Designing a minibinder against precorrin-6A synthase

An exposed β-strand beside a helix poses a mixed chemical problem. A binder has to deal with backbone groups that need hydrogen bonds, with nonpolar side chains, and with charges of both signs that are costly to take out of water. This site on bacterial precorrin-6A synthase (deacetylating) has all of these. The structures here are computed, and every verdict on binding comes from a calculated interface score, not an experiment.

The target sequence is: MIEKIYLIGMGPGDPKYLTLYAVETIKKLKLFLIPAKTGKKSDLTQMRKKIISFVKRKKDYRIIEIPFPERKKGDKYKNLVEEWREIKANILKNILQKETEKEAGFIVWGDPSLYDGYIEIFKNLQKKLNFEIEIIPGISAFQVLSAKHKISLTQIAGTTIFTTPRQLRKMKNIECNTVVFLDNYKTYKIFANSDLKIYWGAYLGTEKEVLFSGRLKDIIEELIRLRDKLKKEKGWIMETYFLIP

The starting binder, 94 residues long, is: GLDDEEDRARLMAELQRRLERLEAENRAAVGDADESQRILFAPVFDSSNPNAVTLYMQRSGDDDAKSGTVNSLPGESLEDFADRFERAAREAMR

Here is the predicted structure of the unmutated complex.
Amino acid sequence: MIEKIYLIGMGPGDPKYLTLYAVETIKKLKLFLIPAKTGKKSDLTQMRKKIISFVKRKKDYRIIEIPFPERKKGDKYKNLVEEWREIKANILKNILQKETEKEAGFIVWGDPSLYDGYIEIFKNLQKKLNFEIEIIPGISAFQVLSAKHKISLTQIAGTTIFTTPRQLRKMKNIECNTVVFLDNYKTYKIFANSDLKIYWGAYLGTEKEVLFSGRLKDIIEELIRLRDKLKKEKGWIMETYFLIP
Amino acid sequence: GLDDEEDRARLMAELQRRLERLEAENRAAVGDADESQRILFAPVFDSSNPNAVTLYMQRSGDDDAKSGTVNSLPGESLEDFADRFERAAREAMR
Repeated sequence: MIEKIYLIGMGPGDPKYLTLYAVETIKKLKLFLIPAKTGKKSDLTQMRKKIISFVKRKKDYRIIEIPFPERKKGDKYKNLVEEWREIKANILKNILQKETEKEAGFIVWGDPSLYDGYIEIFKNLQKKLNFEIEIIPGISAFQVLSAKHKISLTQIAGTTIFTTPRQLRKMKNIECNTVVFLDNYKTYKIFANSDLKIYWGAYLGTEKEVLFSGRLKDIIEELIRLRDKLKKEKGWIMETYFLIP
Repeated sequence: GLDDEEDRARLMAELQRRLERLEAENRAAVGDADESQRILFAPVFDSSNPNAVTLYMQRSGDDDAKSGTVNSLPGESLEDFADRFERAAREAMR
């Protein structure tokens, strides 16, 4: 039975964004659990495997690829999300119980505290199984975004919010600095005629990284053309952006 | 074969598509009123067993997932493996 899981934040792609903590942890482990994407996004799974191979000098380790299906849309999506969360947990439970390795790494893109709820999944498993977790932070796309655009995410005495496209669509006005994750729908179009500035990035932290910025009303059509061209060329897109009122 | 990374990536994508169709068929057959009969599948690959894929299946609300491993046959095409994998999933639904 696995007695300890390391949730390892691998950063956004380029090995230079690995923390020494992540490198040290990967070097000592022989078993890695990778949430796998298929189809057009299989590149993301391959990038995780390449990072592990970069850190490990020998092929003395195993990889278990676990499919993590995309969240479905619609009013019923929260029931479907919960069902998917349950099967993911049961797959992980079976692996924890059957494996002879004492320790394993669970590979997380960027940082474990963001997006996918892995921390909650493993904490719920601890209610059923006796094992420890260790969380290893990583560099996330929004940190690369702010660094590459040379901007601050926060303002003195101000508020910065982190949000999703669904929540962004509910906002009538953007009143503070707003970081938007997981957008595949060009949701910034809602604000196309506004004075908002956008700081945008695709494939942040990778060799395919693209940056773009400006006042939405002035550059929105160019941004859409750039984004659609990139998606067409690569078959997928991974974008993050920052809206400043 | 399954031990070739590009072939395996294509196969896993195909298996996921086939399983998603079975999930949709199941939801249509059981309707909205009986969520406990809904089925989810997941194909899991372990690099220590490069010629196999493990099929996980769970009905909504179950405490555990059932699993079974489908091993490739000598000389079997990826399409034939996917057909056998889908048949295993349909049998598990019964």

The binder's first strand and the loop after it pair with the target strand at Ile63 and Glu65, while its sheet covers the target helix bearing Trp84, Ile87 and Ile91. Every mutation is in the binder, and each mutant is made from and compared with the working design, the best so far.

The first mutant has methionine in place of Val44, which rests on target Ile91, and histidine in place of Phe45, which lies against target Glu65 and pairs with its backbone. Predicted affinity is lower. The binder shifts, Met44 reaches target Ile95 instead, and His45 keeps only the backbone bond. Binder Gln58 also loses target Ile87 and Asn90, suggesting that the sheet sits less well on the helix.

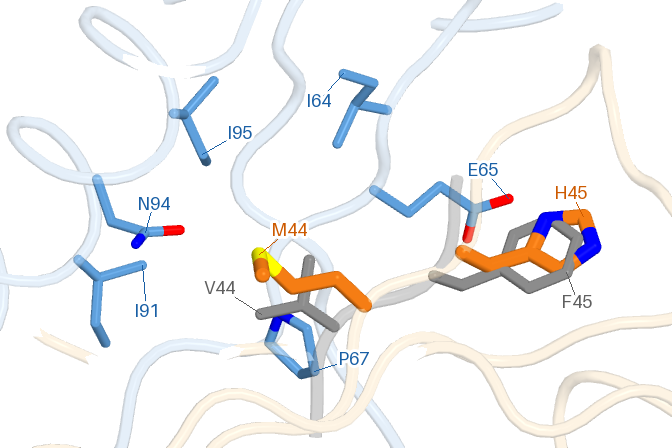
Methionine in place of Val44 and histidine in place of Phe45 near target Glu65, Ile91 and Ile95, with old side chains gray, new ones orange and target residues blue. These views use one predicted model apiece and draw its polar contacts as dashes; a bond that most other predictions lack is treated as absent in the text.

Next come phenylalanine in place of Pro43, proline in place of Ser47 and aspartate in place of Ser48. The original residues touch target Pro67, Ile63 and Arg62 respectively, with Ser47 hydrogen-bonding to the Ile63 backbone. This mutant is far inferior by the score and cannot be placed reliably on the target. Proline lacks an amide hydrogen and may disrupt the pairing, though its effect is not isolated.

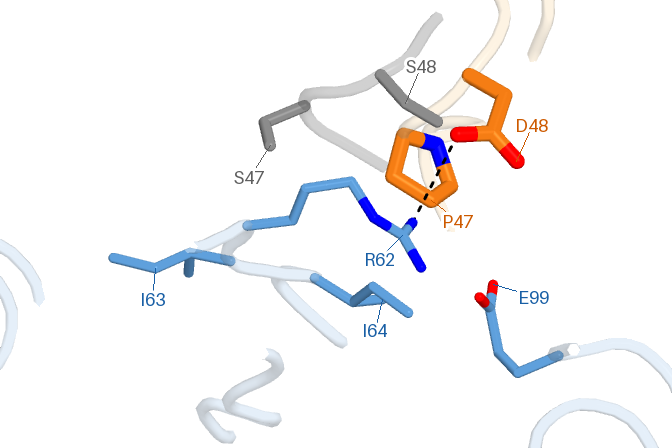
Proline in place of Ser47 and aspartate in place of Ser48, beside target Arg62, Ile63 and Glu99.

Another mutant puts threonine in place of Glu5, phenylalanine in place of Ser48 and asparagine in place of Tyr56. Glu5, on the first helix, hydrogen-bonds to target Gln46 and forms a salt bridge with target Lys49. Ser48 touches target Arg62, and Tyr56, on the second strand, covers target Ile91 and Asn94. The set is expected to hurt badly, and no dependable binding mode emerges. Giving up both a charge pair and an aromatic cover is a plausible cause.

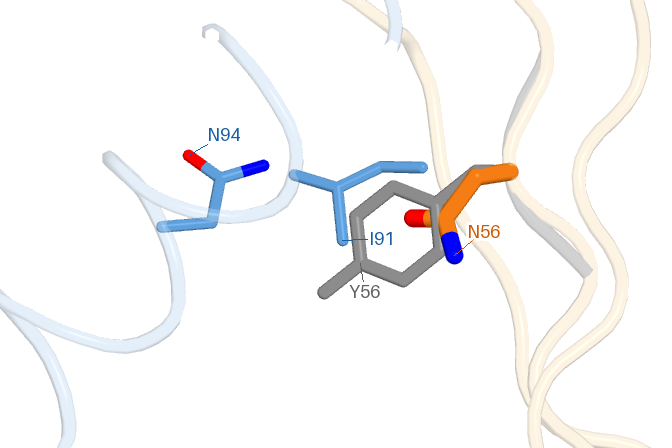
Asparagine in place of Tyr56, laid onto the earlier design's pose near target Ile91 and Asn94.

Alanine in place of Phe45, serine in place of Asp46 and alanine in place of Asp64 alter the residue lying on target Glu65 and the salt-bridge partners of target Arg62 and Lys93. Predicted affinity is much lower. The model cannot settle on a complex, perhaps because those acids help orient the binder.

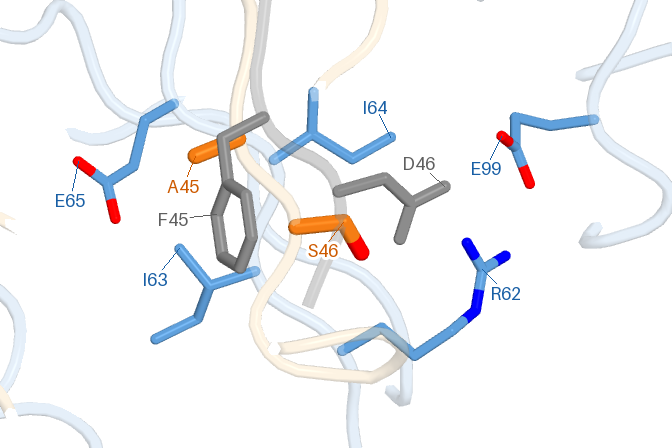
Serine in place of Asp46 and alanine in place of Phe45, with target Arg62, Ile64 and Glu65.

The starting design next receives glutamate in place of Arg27, alanine in place of Ser47 and leucine in place of Ala65. Arg27 only grazes target Leu80, Ser47 bonds to target Ile63, and Ala65 brushes target Asn90 and Asn94. By the score this is greatly inferior. Its placement is uncertain, so the contacts cannot say whether the lost hydroxyl, reversed charge or added bulk is responsible.

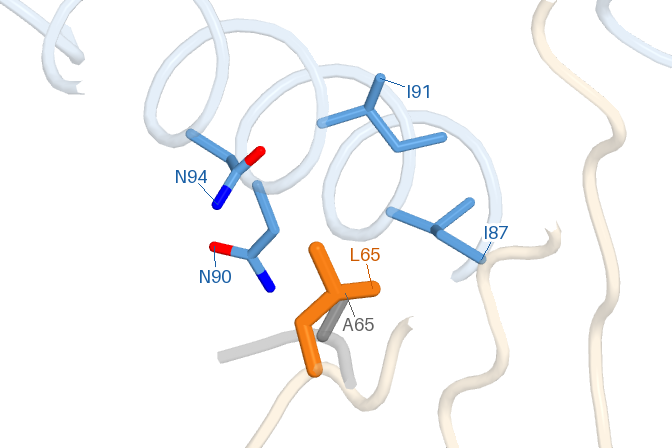
Leucine in place of Ala65, near target Asn90 and Asn94.

Now consider methionine in place of Glu23, a helix residue with no consistent partner, and aspartate in place of Ser47, in the loop against target Ile63. The pair is expected to help, and it becomes the working design. Met23 settles on target Trp84, while Asp47 keeps the Ile63 hydrogen bonds, leans on target Arg62 and gains a salt bridge to target Lys59. Either the nonpolar contact or the charge pairing could explain the gain.

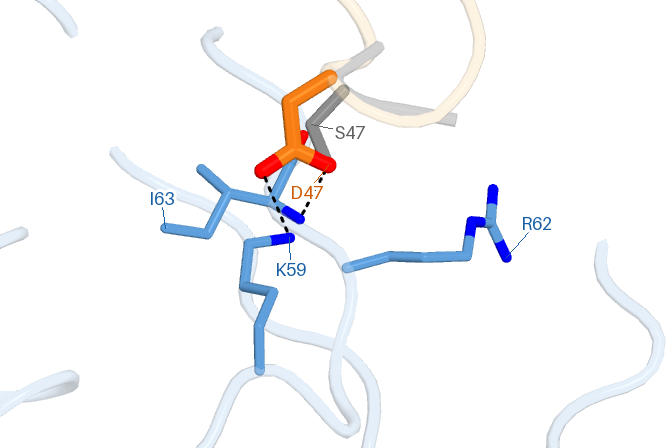
Aspartate in place of Ser47, with target Lys59, Arg62 and Ile63.

On that background come tyrosine in place of Asp46, tryptophan in place of Asp47 and isoleucine in place of Tyr56. The aspartates pair with target Arg62 and Lys59, and Tyr56 covers target Ile91 and Asn94. Predicted affinity is far lower, with no trustworthy docking. Bulky rings probably suit this basic patch poorly, although the change on the second strand may contribute.

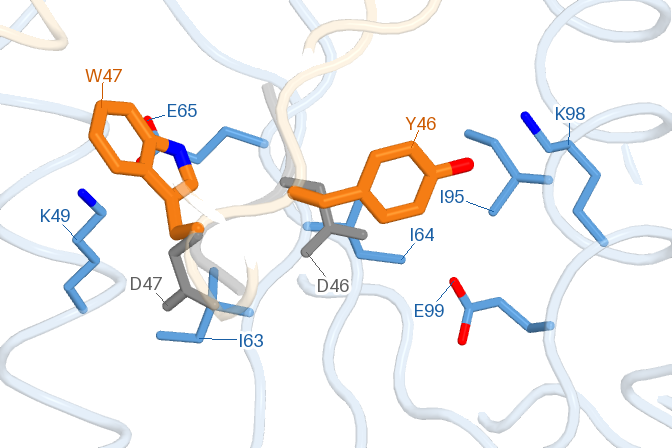
Tryptophan in place of Asp47 and tyrosine in place of Asp46, near target Ile63, Ile64 and Glu65.

The next mutant has glutamine in place of Arg27, methionine in place of Leu40 and phenylalanine in place of Pro43. Here Arg27 forms a salt bridge with target Glu83, Leu40 nestles among target Glu83, Trp84 and Ile87, and Pro43 meets target Pro67. It is superior by the score, and all three mutations are carried forward. Gln27 touches target Tyr77, and the two strand positions keep their partners. Binder Met12 gains target Glu65 and Pro67, and binder Met23 gains target Pro69, though Val44 leaves target Ile91. Closer seating of the binder's helix may be the benefit.

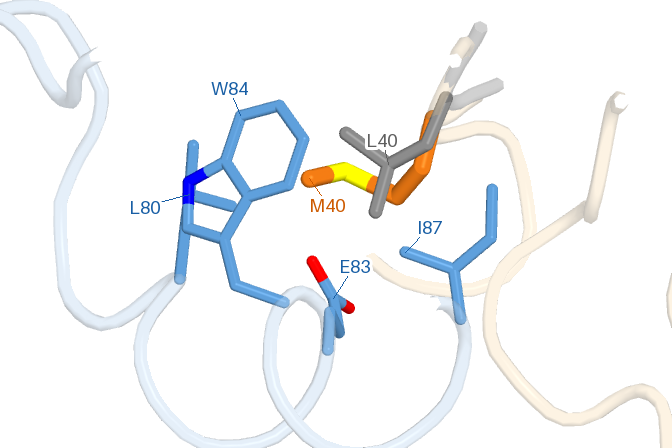
Methionine in place of Leu40, among target Leu80, Glu83, Trp84 and Ile87.

Proline in place of Phe43 and serine in place of Asp47 restore the starting residues at positions touching target Pro67 and target Lys59, Arg62 and Ile63. This is expected to hurt. The Ile63 bonds survive, but the Lys59 bridge and the newly gained contacts of binder Met12 and Met23 disappear. At least one of Phe43 and Asp47 therefore seems useful.

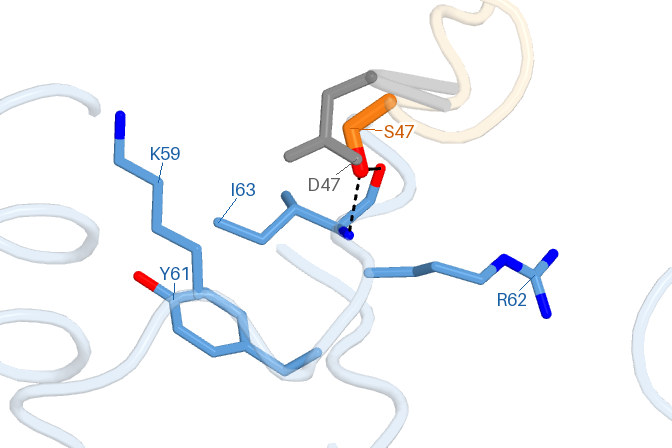
Serine in place of Asp47, beside target Lys59, Arg62 and Ile63.

Histidine in place of Glu5 and glutamate in place of Asp46 change the partner of target Gln46 and Lys49 and that of target Arg62 and Ile64. The score rates the mutant inferior. His5 finds no lasting contact, Glu46 keeps Arg62 but leaves Ile64, and binder Asp47 switches from target Lys59 to Lys49, close to the like-charged target Glu65. The placement of the acids appears to matter along with their charge.

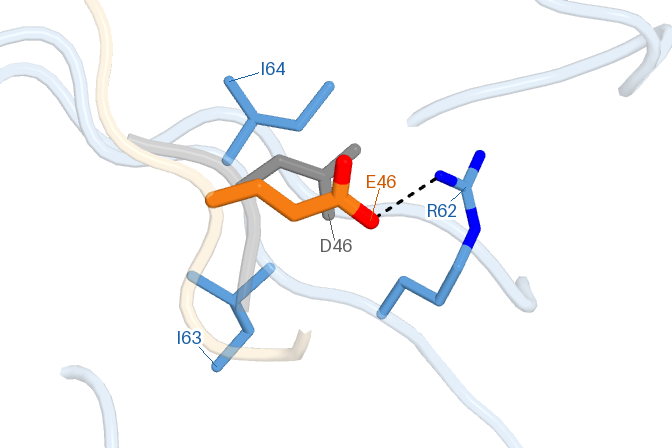
Glutamate in place of Asp46, with target Arg62, Ile63 and Ile64.

Then come alanine in place of Glu5, proline in place of Asp47 and aspartate in place of Ser48, whose target partners include Lys49, Lys59 and Arg62 respectively. Predicted affinity is sharply lower. Ala5 loses touch with the target, and Pro47 gives up the bridge and the bonds to target Ile63. Asp48 takes Arg62 from binder Asp46, and binder Phe45 loses its backbone bond to target Glu65. The strand pairing seems to come undone, plausibly because of the proline.

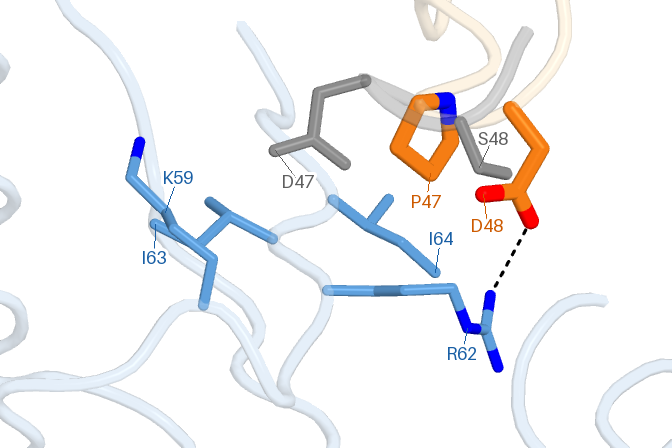
Proline in place of Asp47 and aspartate in place of Ser48, near target Lys59, Arg62, Ile63 and Ile64.

Another mutant places leucine at two neighbouring strand positions, in place of Met40 and of Phe41. Met40 sits against target Glu83, Trp84 and Ile87, while Phe41 only skims target Pro69, Trp84 and Ile87. Predicted affinity is higher, so the working design takes both. Leu40 keeps the same partners and Leu41 just brushes Trp84, so the contacts do not clearly explain the gain.

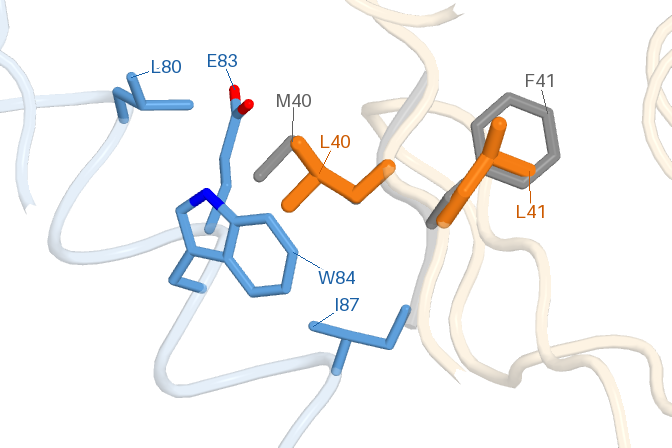
Leucine in place of both Met40 and Phe41, beside target Glu83, Trp84 and Ile87.

Asparagine in place of Met12 changes a helix residue lying across target Glu65 and Pro67. With it comes isoleucine in place of Ala42, which lightly touches target Trp84, Ile87 and Ile91. Together they are expected to hurt severely. Ile42 reaches Ile91, but Asn12 makes only glancing contact, the binder moves, and its Met23 leaves Trp84. Lost nonpolar packing or a wedge under the sheet could be responsible.

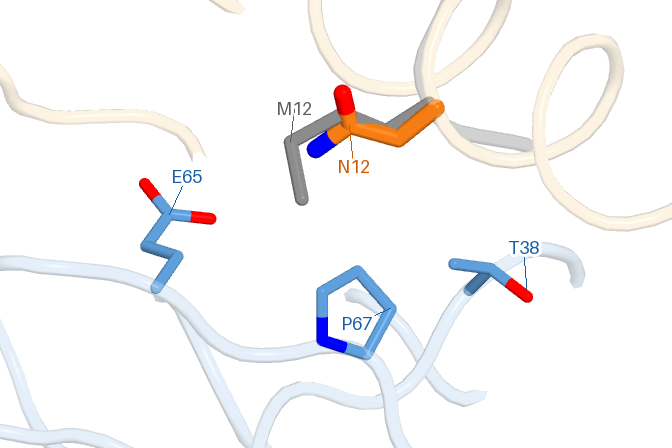
Asparagine in place of Met12, near target Thr38, Glu65 and Pro67.

Next are leucine in place of Phe43, tyrosine in place of Asp63 and glutamate in place of Ser67. Phe43 rests on target Pro67, the Asp63 backbone bonds to target Asn90, and Ser67 scarcely reaches target Lys98. The result is far inferior by the score. The first two contacts persist, and Glu67 even gains bonds to target Asn94 and Lys98, but binder Met12 and Arg38 slip off target Glu65 and Leu80. These small losses do not readily account for so large a drop.

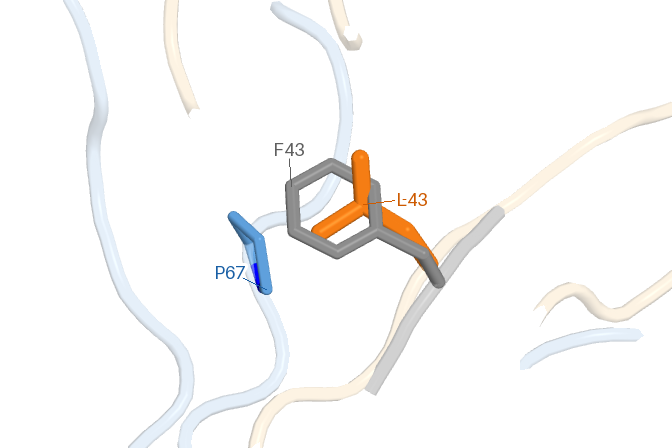
Leucine in place of Phe43, against target Pro67.

Isoleucine in place of Glu20 and threonine in place of Ser48 alter a helix residue on target Pro69 and a loop residue on target Arg62. Predicted affinity is much lower. Thr48 keeps its partner, while Ile20 moves to target Leu80, which binder Arg38 vacates. Binder Leu40 loses target Trp84, and binder Ser60 loses its bond to target Glu83. New packing forms nearby, but apparently at the expense of a better arrangement.

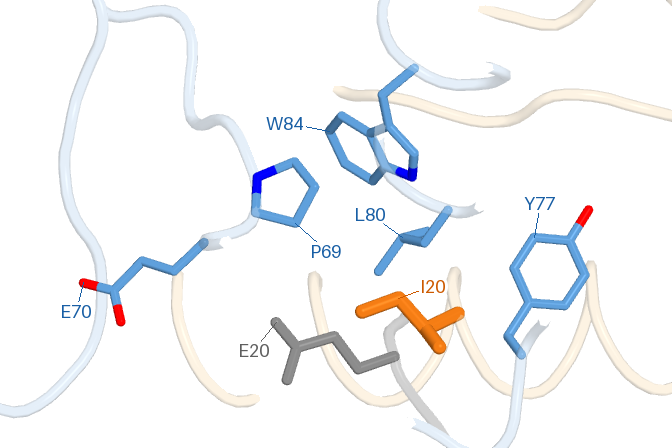
Isoleucine in place of Glu20, with target Pro69, Tyr77, Leu80 and Trp84.

The best design overall is the mutant that gained the two leucines, and it is far superior to the start by the score. It carries Met23, Gln27, Leu41, Phe43 and Asp47, with position 40 back at its original leucine.

Its sequence is: GLDDEEDRARLMAELQRRLERLMAENQAAVGDADESQRILLAFVFDDSNPNAVTLYMQRSGDDDAKSGTVNSLPGESLEDFADRFERAAREAMR

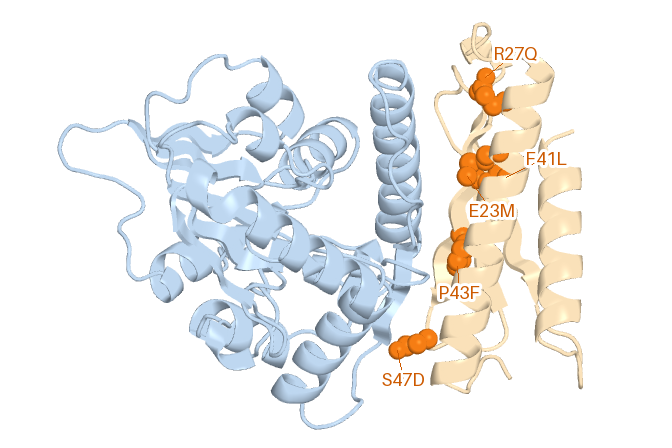
The whole final complex, with the target pale blue, the binder pale orange and side chains that differ from the start as orange spheres.

The predictions favor a binder whose backbone at positions 45 and 47 pairs with target Glu65 and Ile63. Around that pairing they favor acids, with binder Glu5, Asp46, Asp47 and Asp64 facing target Lys49, Arg62, Lys59 and Lys93 respectively. Nonpolar and aromatic side chains supply the cover: binder Met12 and Phe43 on target Pro67, binder Met23 and Leu40 on target Trp84, and binder Tyr56 on target Ile91.

Because the mutations come in groups, preferences at single positions remain inferences. With that caution, the predictions argue against proline at binder position 47, bulky rings at 46 and 47, removing the paired acids, short polar residues at 12 or 56, and larger or greasier side chains at 20, 42 or 44 that gain a contact while disturbing their neighbours.